# Reading an Antibody Interface on a Bacterial Thioesterase, One Substitution at a Time

The surface this antibody covers has several parts. At one edge lies the target's own N-terminus, Met1, Asn2 and Ile3. Beside it are Arg40 and the loop at Gly43 to Pro45. A helical stretch running from Glu129 to Tyr137 forms another part, and the chain after it, from Thr138 to Thr143, completes the site. The mix is varied: exposed backbone, a basic arginine, acidic Glu129 and Asp136, and greasy residues such as Ile3, Ile133 and Val140.

The target is an acyl-CoA thioesterase from *Ruminococcus* sp., and the sequence shown may be one domain of it. Enzymes of this kind split acyl-CoA into a free acid and coenzyme A.

Target sequence: MNIIKPYERKVFFYETDKMSIMHHSNYIRIFEETRVDFLRQAGMPFGVIEDSGLMMPVLSVECRYKSPLHFDEQFAVYPLITKFNGVSLCLSYKVISRDSGRLCAEGTSSHCFTDLSLKPVRTKHSHPEIYQIFADYTGVEITD

The binder is an antibody Fv, a heavy and a light variable domain. Residues are numbered sequentially along each chain.

Starting sequences, heavy then light: VH: EVQLVESGGGLVQPGGSLRLSCAASEFSINILAMSWVRQAPGKGLEWVSVIDYEGDTDYADSVKGRFTISRDSSKNTLYLQMNSLRAEDTAVYYCARLGGIPIFAYWGQGTLVTVSS VL: DIQMTQPPSPLFASVGDRVTITCRASQSIRILLAWYQQKPGKAPKLLIYKASTLESGVPSRFSGSGSETEFTLTISSLQPDDFATYYCQQFRSYPLTFGQGTKVEIK

Computed backbone of the complex, before any changes:
């Protein structure tokens, strides 16, 4: 239903380091999981975007670590589209522990839209329905 | 241009049934959520039902259990099956396409349903 | 459920007036509010979404503001085409709900 919910799951054992804490590198993968889940909920699952001939490569990712997540801890990730102009896209992420309510990590990512040859695409004209979904969600905070 | 054309309205007795249709053109009804919104004569707008691209549905409490939203991708058509109709269901019924967020960017012209003895 | 309240209709105004229509939510909806215009015998038309974002093709004399529970639609200089009924709609949660409407009539 097109009211987006945060991405939620537990920390898996293989994601932890020898201190039983989520390895810092896994937050980058969790941000990707969040984007995929967001697109599915927004009515543009990843397969539909790919079948339309559109790619969305990552240009940059940043993560700031605030509080650790431990094995089997439940967490939620709240994406926010902070900027979108039809060519480039920026998101922010907040990772919240469901067990403690603490802010565990914050992140950002930047992306562009390309064709299958990695050439930039202006989605407003080439993919107007995809464009409108990203434009609609720009600045819309996700809550429970 | 995007067009939504409702049909199937008419006069029906209380307890009766009616199926509304909404033919969509210039877009696929499978990509974004679709909704029915109604307006009783001289009254305001009331959301009735939604179906999303995954086929999940939701309904206003006033129609839950009596109305069923559905779609046929091969005909690019949205339906509202209305059963056990009551006088308070009398309204103009609009077909609407939601955006990526639940706003009503495109509306049909509406079809009148009158529930009366 | 989130209830949306608009002031009693009608609102009387003259061409050229600055018109302000208010909408109140029963709980915080952040900026998840849309405004619609409806003329007699016609379907509603989306004017503004996300409280302040103007829909494509809508004249710039329309603007929206507000957040949380208090929202306004402003027409900076009322035109003859603007005599209509205006509805707010929240989209924070289902069921989606509308205000009861504010009719702008000629004074």

All structures and outcomes here are computed predictions; none has been measured in a laboratory.

In the starting model, the heavy chain reaches the N-terminus, Arg40 and the helical stretch, while the light chain holds the far end of the helix, the chain beyond it and part of the N-terminus. Each variant below is compared with the parent sequence, meaning the best design so far.

## Threonine for heavy Ala33, tryptophan for light Tyr49

This variant carries threonine in place of heavy Ala33, in CDR-H1, and tryptophan in place of light Tyr49, a framework residue. Ala33 only grazes the target's Asn2. Tyr49 lies lightly against Gln132 and Asp136.

What happens to binding of the target when the binder carries both substitutions?

Result: Binding probably deteriorates, by a large margin. The parent sequence stays as it was.

Neither new side chain is placed reliably by the model. Both are larger than the residues they replace, so crowding is a plausible reason, but the pair cannot show which one matters.

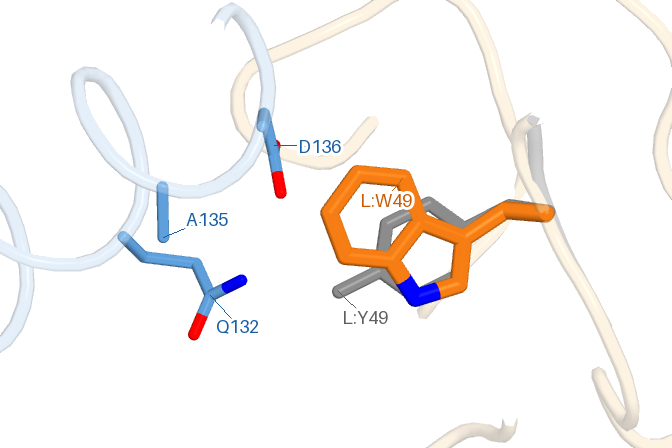
Tryptophan (orange) in place of light Tyr49 (gray), laid onto the earlier design's pose, with target residues Gln132, Ala135 and Asp136 in blue. Throughout, dashed lines are the polar contacts of just the one model drawn; the discussion ignores those that don't recur across predictions.

## Isoleucine for light Ser93

Light Ser93 sits in CDR-L3, where it makes only slight contact with the target's Ile3. The variant has isoleucine in place of Ser93.

Which direction does the predicted affinity for the target move?

Result: Downward, plainly though not drastically. Ser93 stays in the parent sequence.

The model gives no dependable position for the new isoleucine. A likely reason is that a small polar residue has become a bulky greasy one at the rim of the interface, without a clear contact to repay it.

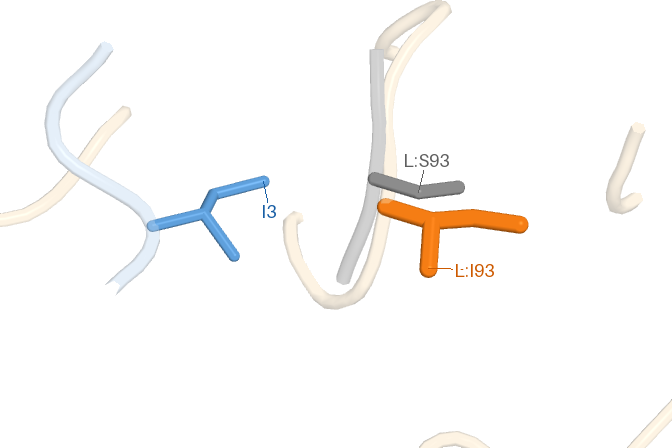
Isoleucine in place of light Ser93, with target residue Ile3.

## Leucine for heavy Ile29

Heavy Ile29 is in CDR-H1 and has no lasting contact with the target. The variant places leucine there, a side chain of the same size and greasiness but a different shape.

Would leucine in place of Ile29 make the binder better?

Result: Probably, yes; the predicted gain is plain. Leu29 is carried forward into the parent sequence.

Leu29 has no steady contact with the target either. The one gain appears elsewhere, where light Arg30 now lies against the target's Glu141. The contacts do not explain why this substitution helps.

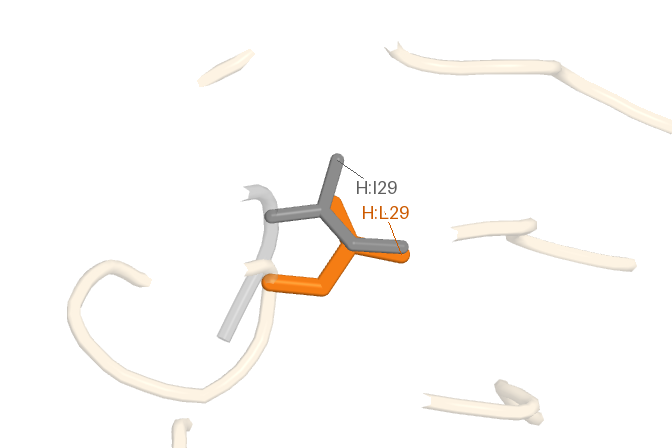
Leucine in place of heavy Ile29, with no target residue close enough to be drawn.

## Threonine for light Tyr94

Light Tyr94, in CDR-L3, works at the target's N-terminus. Its side chain hydrogen-bonds to the backbone of Met1 and rests against Met1 and Ile3. The variant has threonine in place of Tyr94.

Indicate whether this substitution raises, lowers or preserves predicted binding to the target.

Result: Lowers it, and by a large amount. Tyr94 is kept.

Threonine has no reliable placement in the model. It retains a hydroxyl group but loses the broad aromatic ring, so the lost surface against Met1 and Ile3 probably accounts for much of the drop.

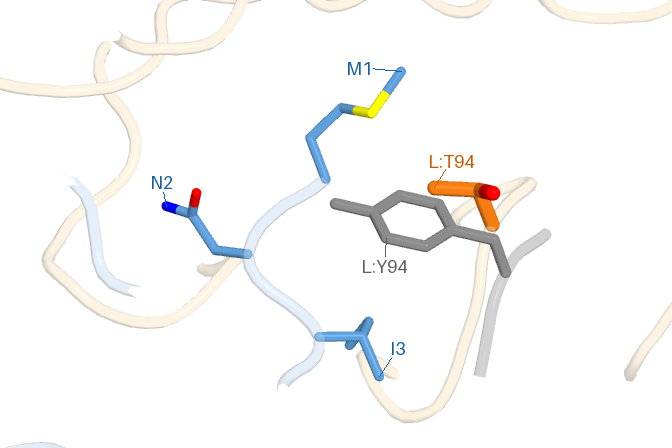
Threonine in place of light Tyr94, with target residues Met1, Asn2 and Ile3.

## Leucine for heavy Pro102

Heavy Pro102 is in CDR-H3, against the target's Asn2 and Ile3. The variant has leucine in place of Pro102.

Does leucine here confer improved recognition of the target?

Result: No, recognition is predicted to worsen greatly. Pro102 remains.

The new leucine does not settle into a trustworthy position. Since leucine is also greasy, greasiness alone seems not to be enough; proline's rigidity may be what this loop needs.

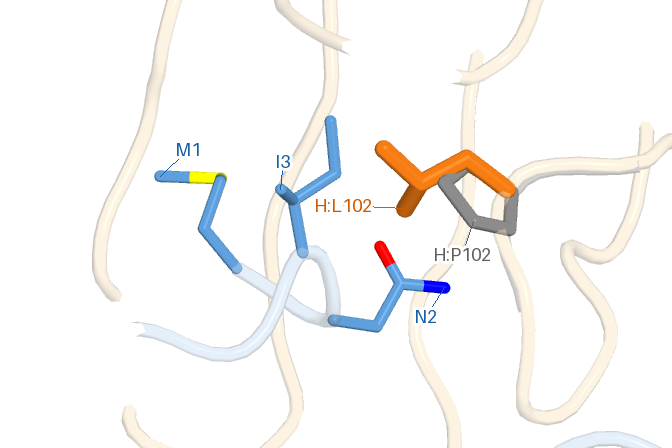
Leucine in place of heavy Pro102, laid onto the earlier design's pose, with target residues Met1, Asn2 and Ile3.

## Tyrosine for heavy Asp52

Heavy Asp52, in CDR-H2, uses its side chain to hydrogen-bond to the backbone of the target's Met1, and it also touches that residue directly. The variant has tyrosine in place of Asp52.

What happens to predicted binding of the target with this substitution?

Result: Binding probably deteriorates, and severely. Asp52 stays.

The model cannot place the tyrosine with confidence. A small, negatively charged side chain has given way to a large neutral one, which probably suits the space beside Met1 poorly.

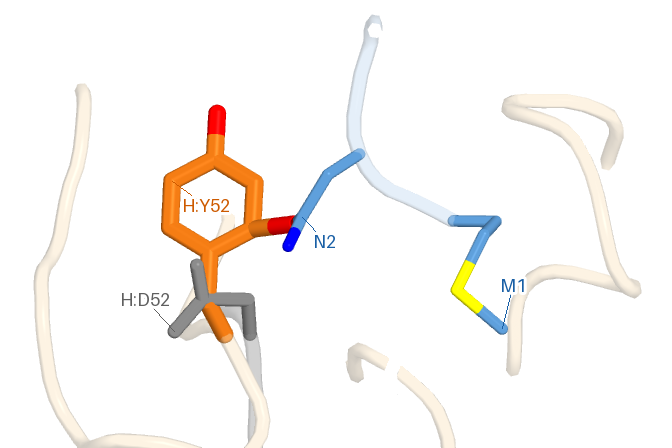
Tyrosine in place of heavy Asp52, with target residues Met1 and Asn2.

## Glutamate for heavy Asp52

The same position now receives a closer relative. Glutamate in place of Asp52 keeps the negative charge but is longer. The residue being replaced still bonds to the backbone of Met1 and rests on it.

Which direction does the predicted affinity for the target move?

Result: Downward again, and far. Asp52 is retained.

Glutamate, too, lacks a dependable pose. Keeping the charge does not rescue the design, so the shorter length of aspartate probably matters as well.

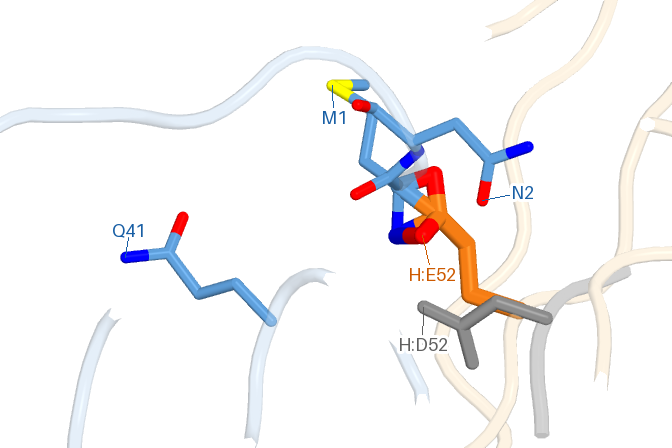
Glutamate in place of heavy Asp52, with target residues Met1, Asn2 and Gln41.

## Tyrosine for heavy Leu32, serine for heavy Tyr53

Heavy Leu32, in CDR-H1, lies against the target's Ile133. Heavy Tyr53, in CDR-H2, hydrogen-bonds through its side chain to the backbone of Arg40 and covers Arg40, Gly43 and Pro45. The variant has tyrosine in place of Leu32 and serine in place of Tyr53.

Would this pair of substitutions make the binder better?

Result: Probably not; it looks far worse. Both original residues stay.

Neither replacement is positioned reliably. Serine is much smaller than tyrosine and would cover less of the Gly43 to Pro45 loop, a likely cost, though the share owed to each substitution is unknown.

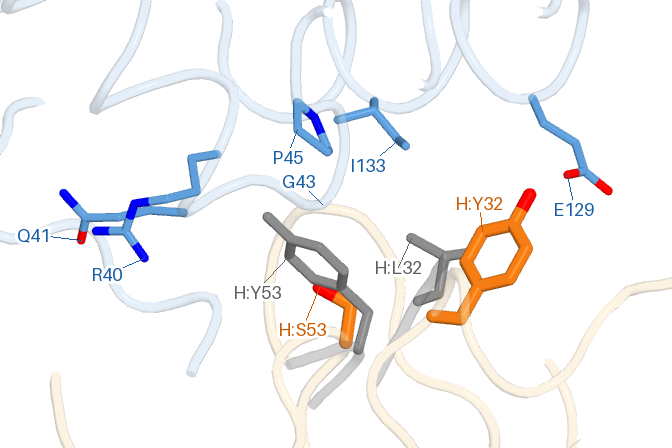
Tyrosine in place of heavy Leu32 and serine in place of heavy Tyr53, laid onto the earlier design's pose, with target residues Arg40, Gln41, Gly43, Pro45, Glu129 and Ile133.

## Methionine for heavy Leu32, isoleucine for heavy Ala33

Two neighbours in CDR-H1 change together: methionine in place of Leu32, which rests on the target's Ile133, and isoleucine in place of Ala33, which just brushes Asn2.

Indicate whether the pair raises, lowers or preserves predicted binding to the target.

Result: Lowers it, by a large margin. Leu32 and Ala33 remain in the parent sequence.

Here the model does show new contacts. Met32 sits against Glu129 instead of Ile133, and Ile33 presses on Asn2. Meanwhile, light Tyr94 loses its hydrogen bond to the backbone of Met1. The added bulk at position 33 may disturb the neighbouring N-terminus, but the two substitutions are not separated.

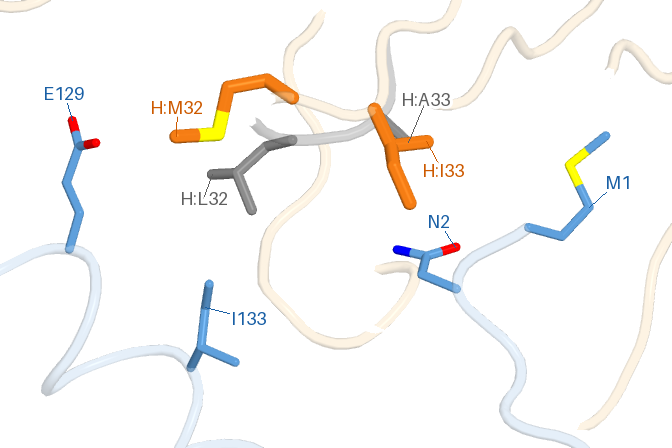
Methionine in place of heavy Leu32 and isoleucine in place of heavy Ala33, with target residues Met1, Asn2, Glu129 and Ile133.

## Valine for heavy Ala33, serine for heavy Asp58

This variant has valine in place of Ala33, again the residue that lightly meets the target's Asn2, and serine in place of heavy Asp58, a CDR-H2 residue lying against Met1.

Does this pair confer improved recognition of the target?

Result: No, recognition is predicted to worsen greatly. Ala33 and Asp58 are kept.

Both new side chains lack a reliable placement. Valine adds bulk at position 33 and serine removes a charge at position 58; either could contribute, and the pair does not say which.

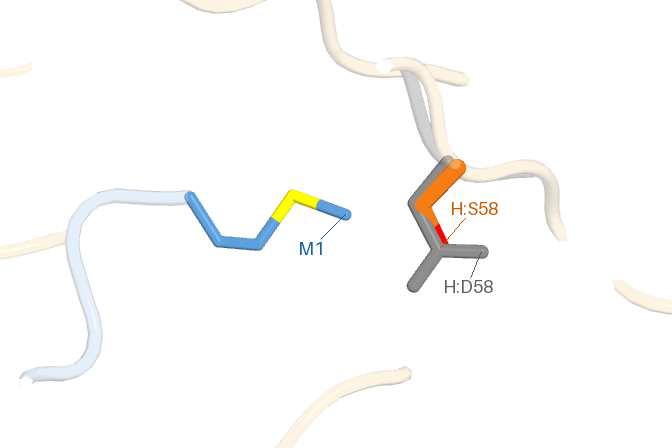
Serine in place of heavy Asp58, with target residue Met1.

## Leucine for heavy Asp52, alanine for heavy Pro102

Two positions seen earlier now change together. Asp52 holds the backbone of the target's Met1, and Pro102 rests on Asn2 and Ile3. The variant has leucine in place of Asp52 and alanine in place of Pro102.

What happens to predicted binding of the target?

Result: Binding probably deteriorates, again by a large margin. Neither substitution is carried forward.

The model is unsure where either residue goes. Leucine cannot supply aspartate's charge or hydrogen bond, and alanine offers less surface than proline, so both may cost something.

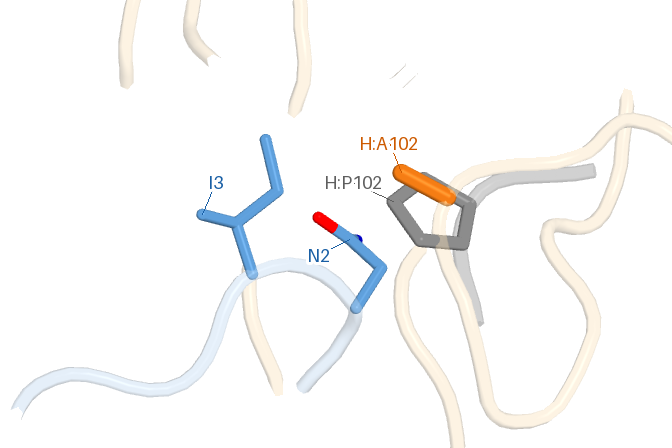
Alanine in place of heavy Pro102, with target residues Asn2 and Ile3.

## Phenylalanine for light Lys50

Light Lys50, in CDR-L2, sends its side chain to the end of the target's helical stretch, hydrogen-bonding to the backbone of Ala135, Asp136 and Thr138. The variant has phenylalanine in place of Lys50.

Which direction does the predicted affinity for the target move?

Result: Downward, and far. Lys50 stays.

Phenylalanine has no trustworthy pose. Its side chain cannot form hydrogen bonds like lysine's, so the loss of those three backbone contacts is the likely reason.

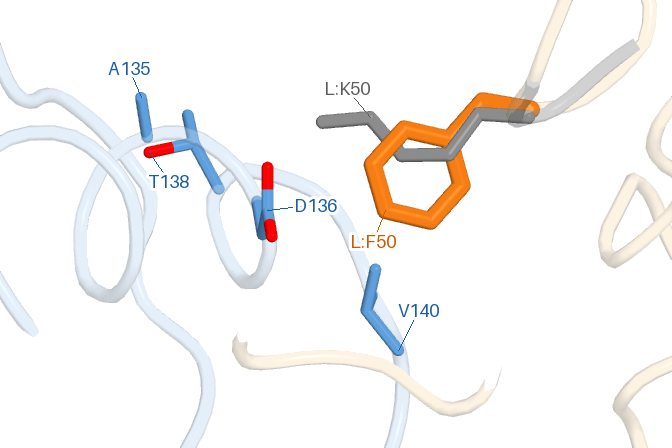
Phenylalanine in place of light Lys50, laid onto the earlier design's pose, with target residues Ala135, Asp136, Thr138 and Val140.

## Arginine for heavy Gly99

Heavy Gly99 is in CDR-H3. Having no side chain, it meets the target only through its backbone, which hydrogen-bonds to Asn2. The variant has arginine in place of Gly99.

Would this substitution make the binder better?

Result: Probably, yes; the predicted gain is plain. Arg99 joins Leu29 in the parent sequence.

The backbone bond to Asn2 remains. Arg99 adds a salt bridge with Asp136 and contact with Gln132, while heavy Ile31 now touches Val48. The new pairing of opposite charges is a likely source of the gain.

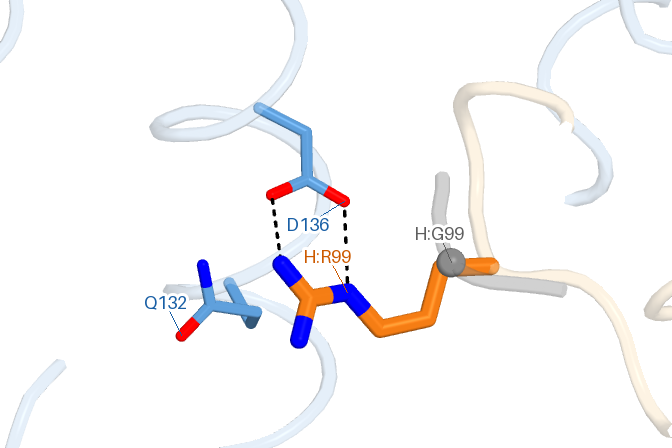
Arginine in place of heavy Gly99, with target residues Gln132 and Asp136.

## Threonine for heavy Ile31, glutamate for light Ser93

Heavy Ile31, in CDR-H1, lies against the target's Gly43, Pro45 and Val48. Light Ser93 still only skims Ile3. The variant has threonine in place of Ile31 and glutamate in place of Ser93.

Indicate whether the pair raises, lowers or preserves predicted binding to the target.

Result: Raises it, plainly. Both substitutions enter the parent sequence.

Thr31 keeps its contact with Gly43 and Pro45, gives up Val48, and gains a side-chain hydrogen bond to the backbone of Gly43. Glu93 touches Ile3 as lightly as serine did. Elsewhere, the backbone of heavy Ser28 now bonds to Glu129. Threonine's polar group may help beside exposed backbone, but the pair leaves the credit undivided.

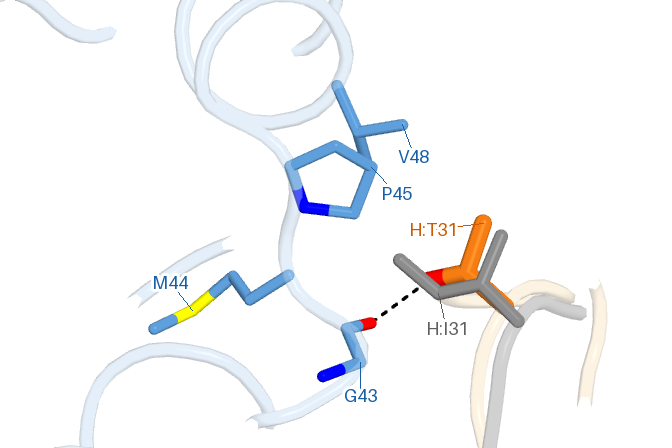
Threonine in place of heavy Ile31, with target residues Gly43, Met44, Pro45 and Val48.

## The final design

The last variant is the best overall, and it is predicted to be far better than the start. It carries heavy Leu29, Thr31 and Arg99, and light Glu93.

Final sequences, heavy then light: VH: EVQLVESGGGLVQPGGSLRLSCAASEFSLNTLAMSWVRQAPGKGLEWVSVIDYEGDTDYADSVKGRFTISRDSSKNTLYLQMNSLRAEDTAVYYCARLRGIPIFAYWGQGTLVTVSS VL: DIQMTQPPSPLFASVGDRVTITCRASQSIRILLAWYQQKPGKAPKLLIYKASTLESGVPSRFSGSGSETEFTLTISSLQPDDFATYYCQQFREYPLTFGQGTKVEIK

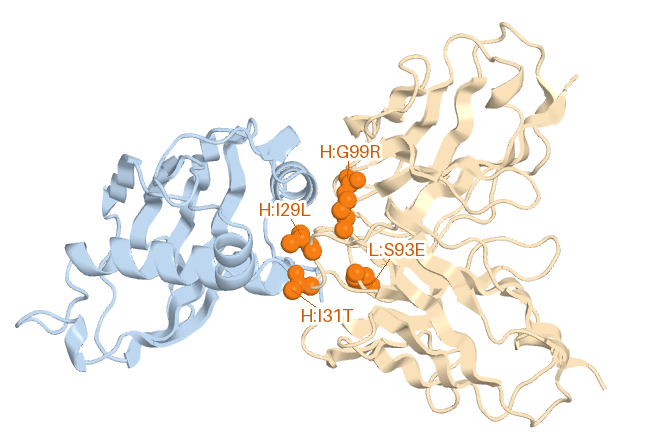
The whole final complex, with the target in pale blue, the binder in pale orange, and the side chains that differ from the start as orange spheres.

## What this target wants from a binder

The predictions favor a short acidic side chain at heavy position 52, beside the target's Met1. Tyrosine and glutamate each fail there alone, and leucine fails in a pair. Nearby, they favor proline at heavy 102 and a broad aromatic at light 94, which together cover Met1, Asn2 and Ile3.

At the helical stretch, they favor positive charge: arginine at heavy 99 to meet Asp136, and lysine at light 50 to reach the backbone around it. Around Gly43 and Pro45, threonine at heavy 31 looks suitable, and tyrosine at heavy 53 appears worth keeping, though both were tested only in pairs.

Heavy 33 is best left as small alanine, since threonine, isoleucine and valine all accompany large predicted losses, each with a partner substitution. Leucine at heavy 32 deserves similar caution. At light 93, avoid greasy isoleucine; glutamate is tolerated, at least alongside Thr31. Leucine at heavy 29 is favored for reasons its contacts did not reveal when it was introduced, although in the final model it rests on Glu129 and Ile130.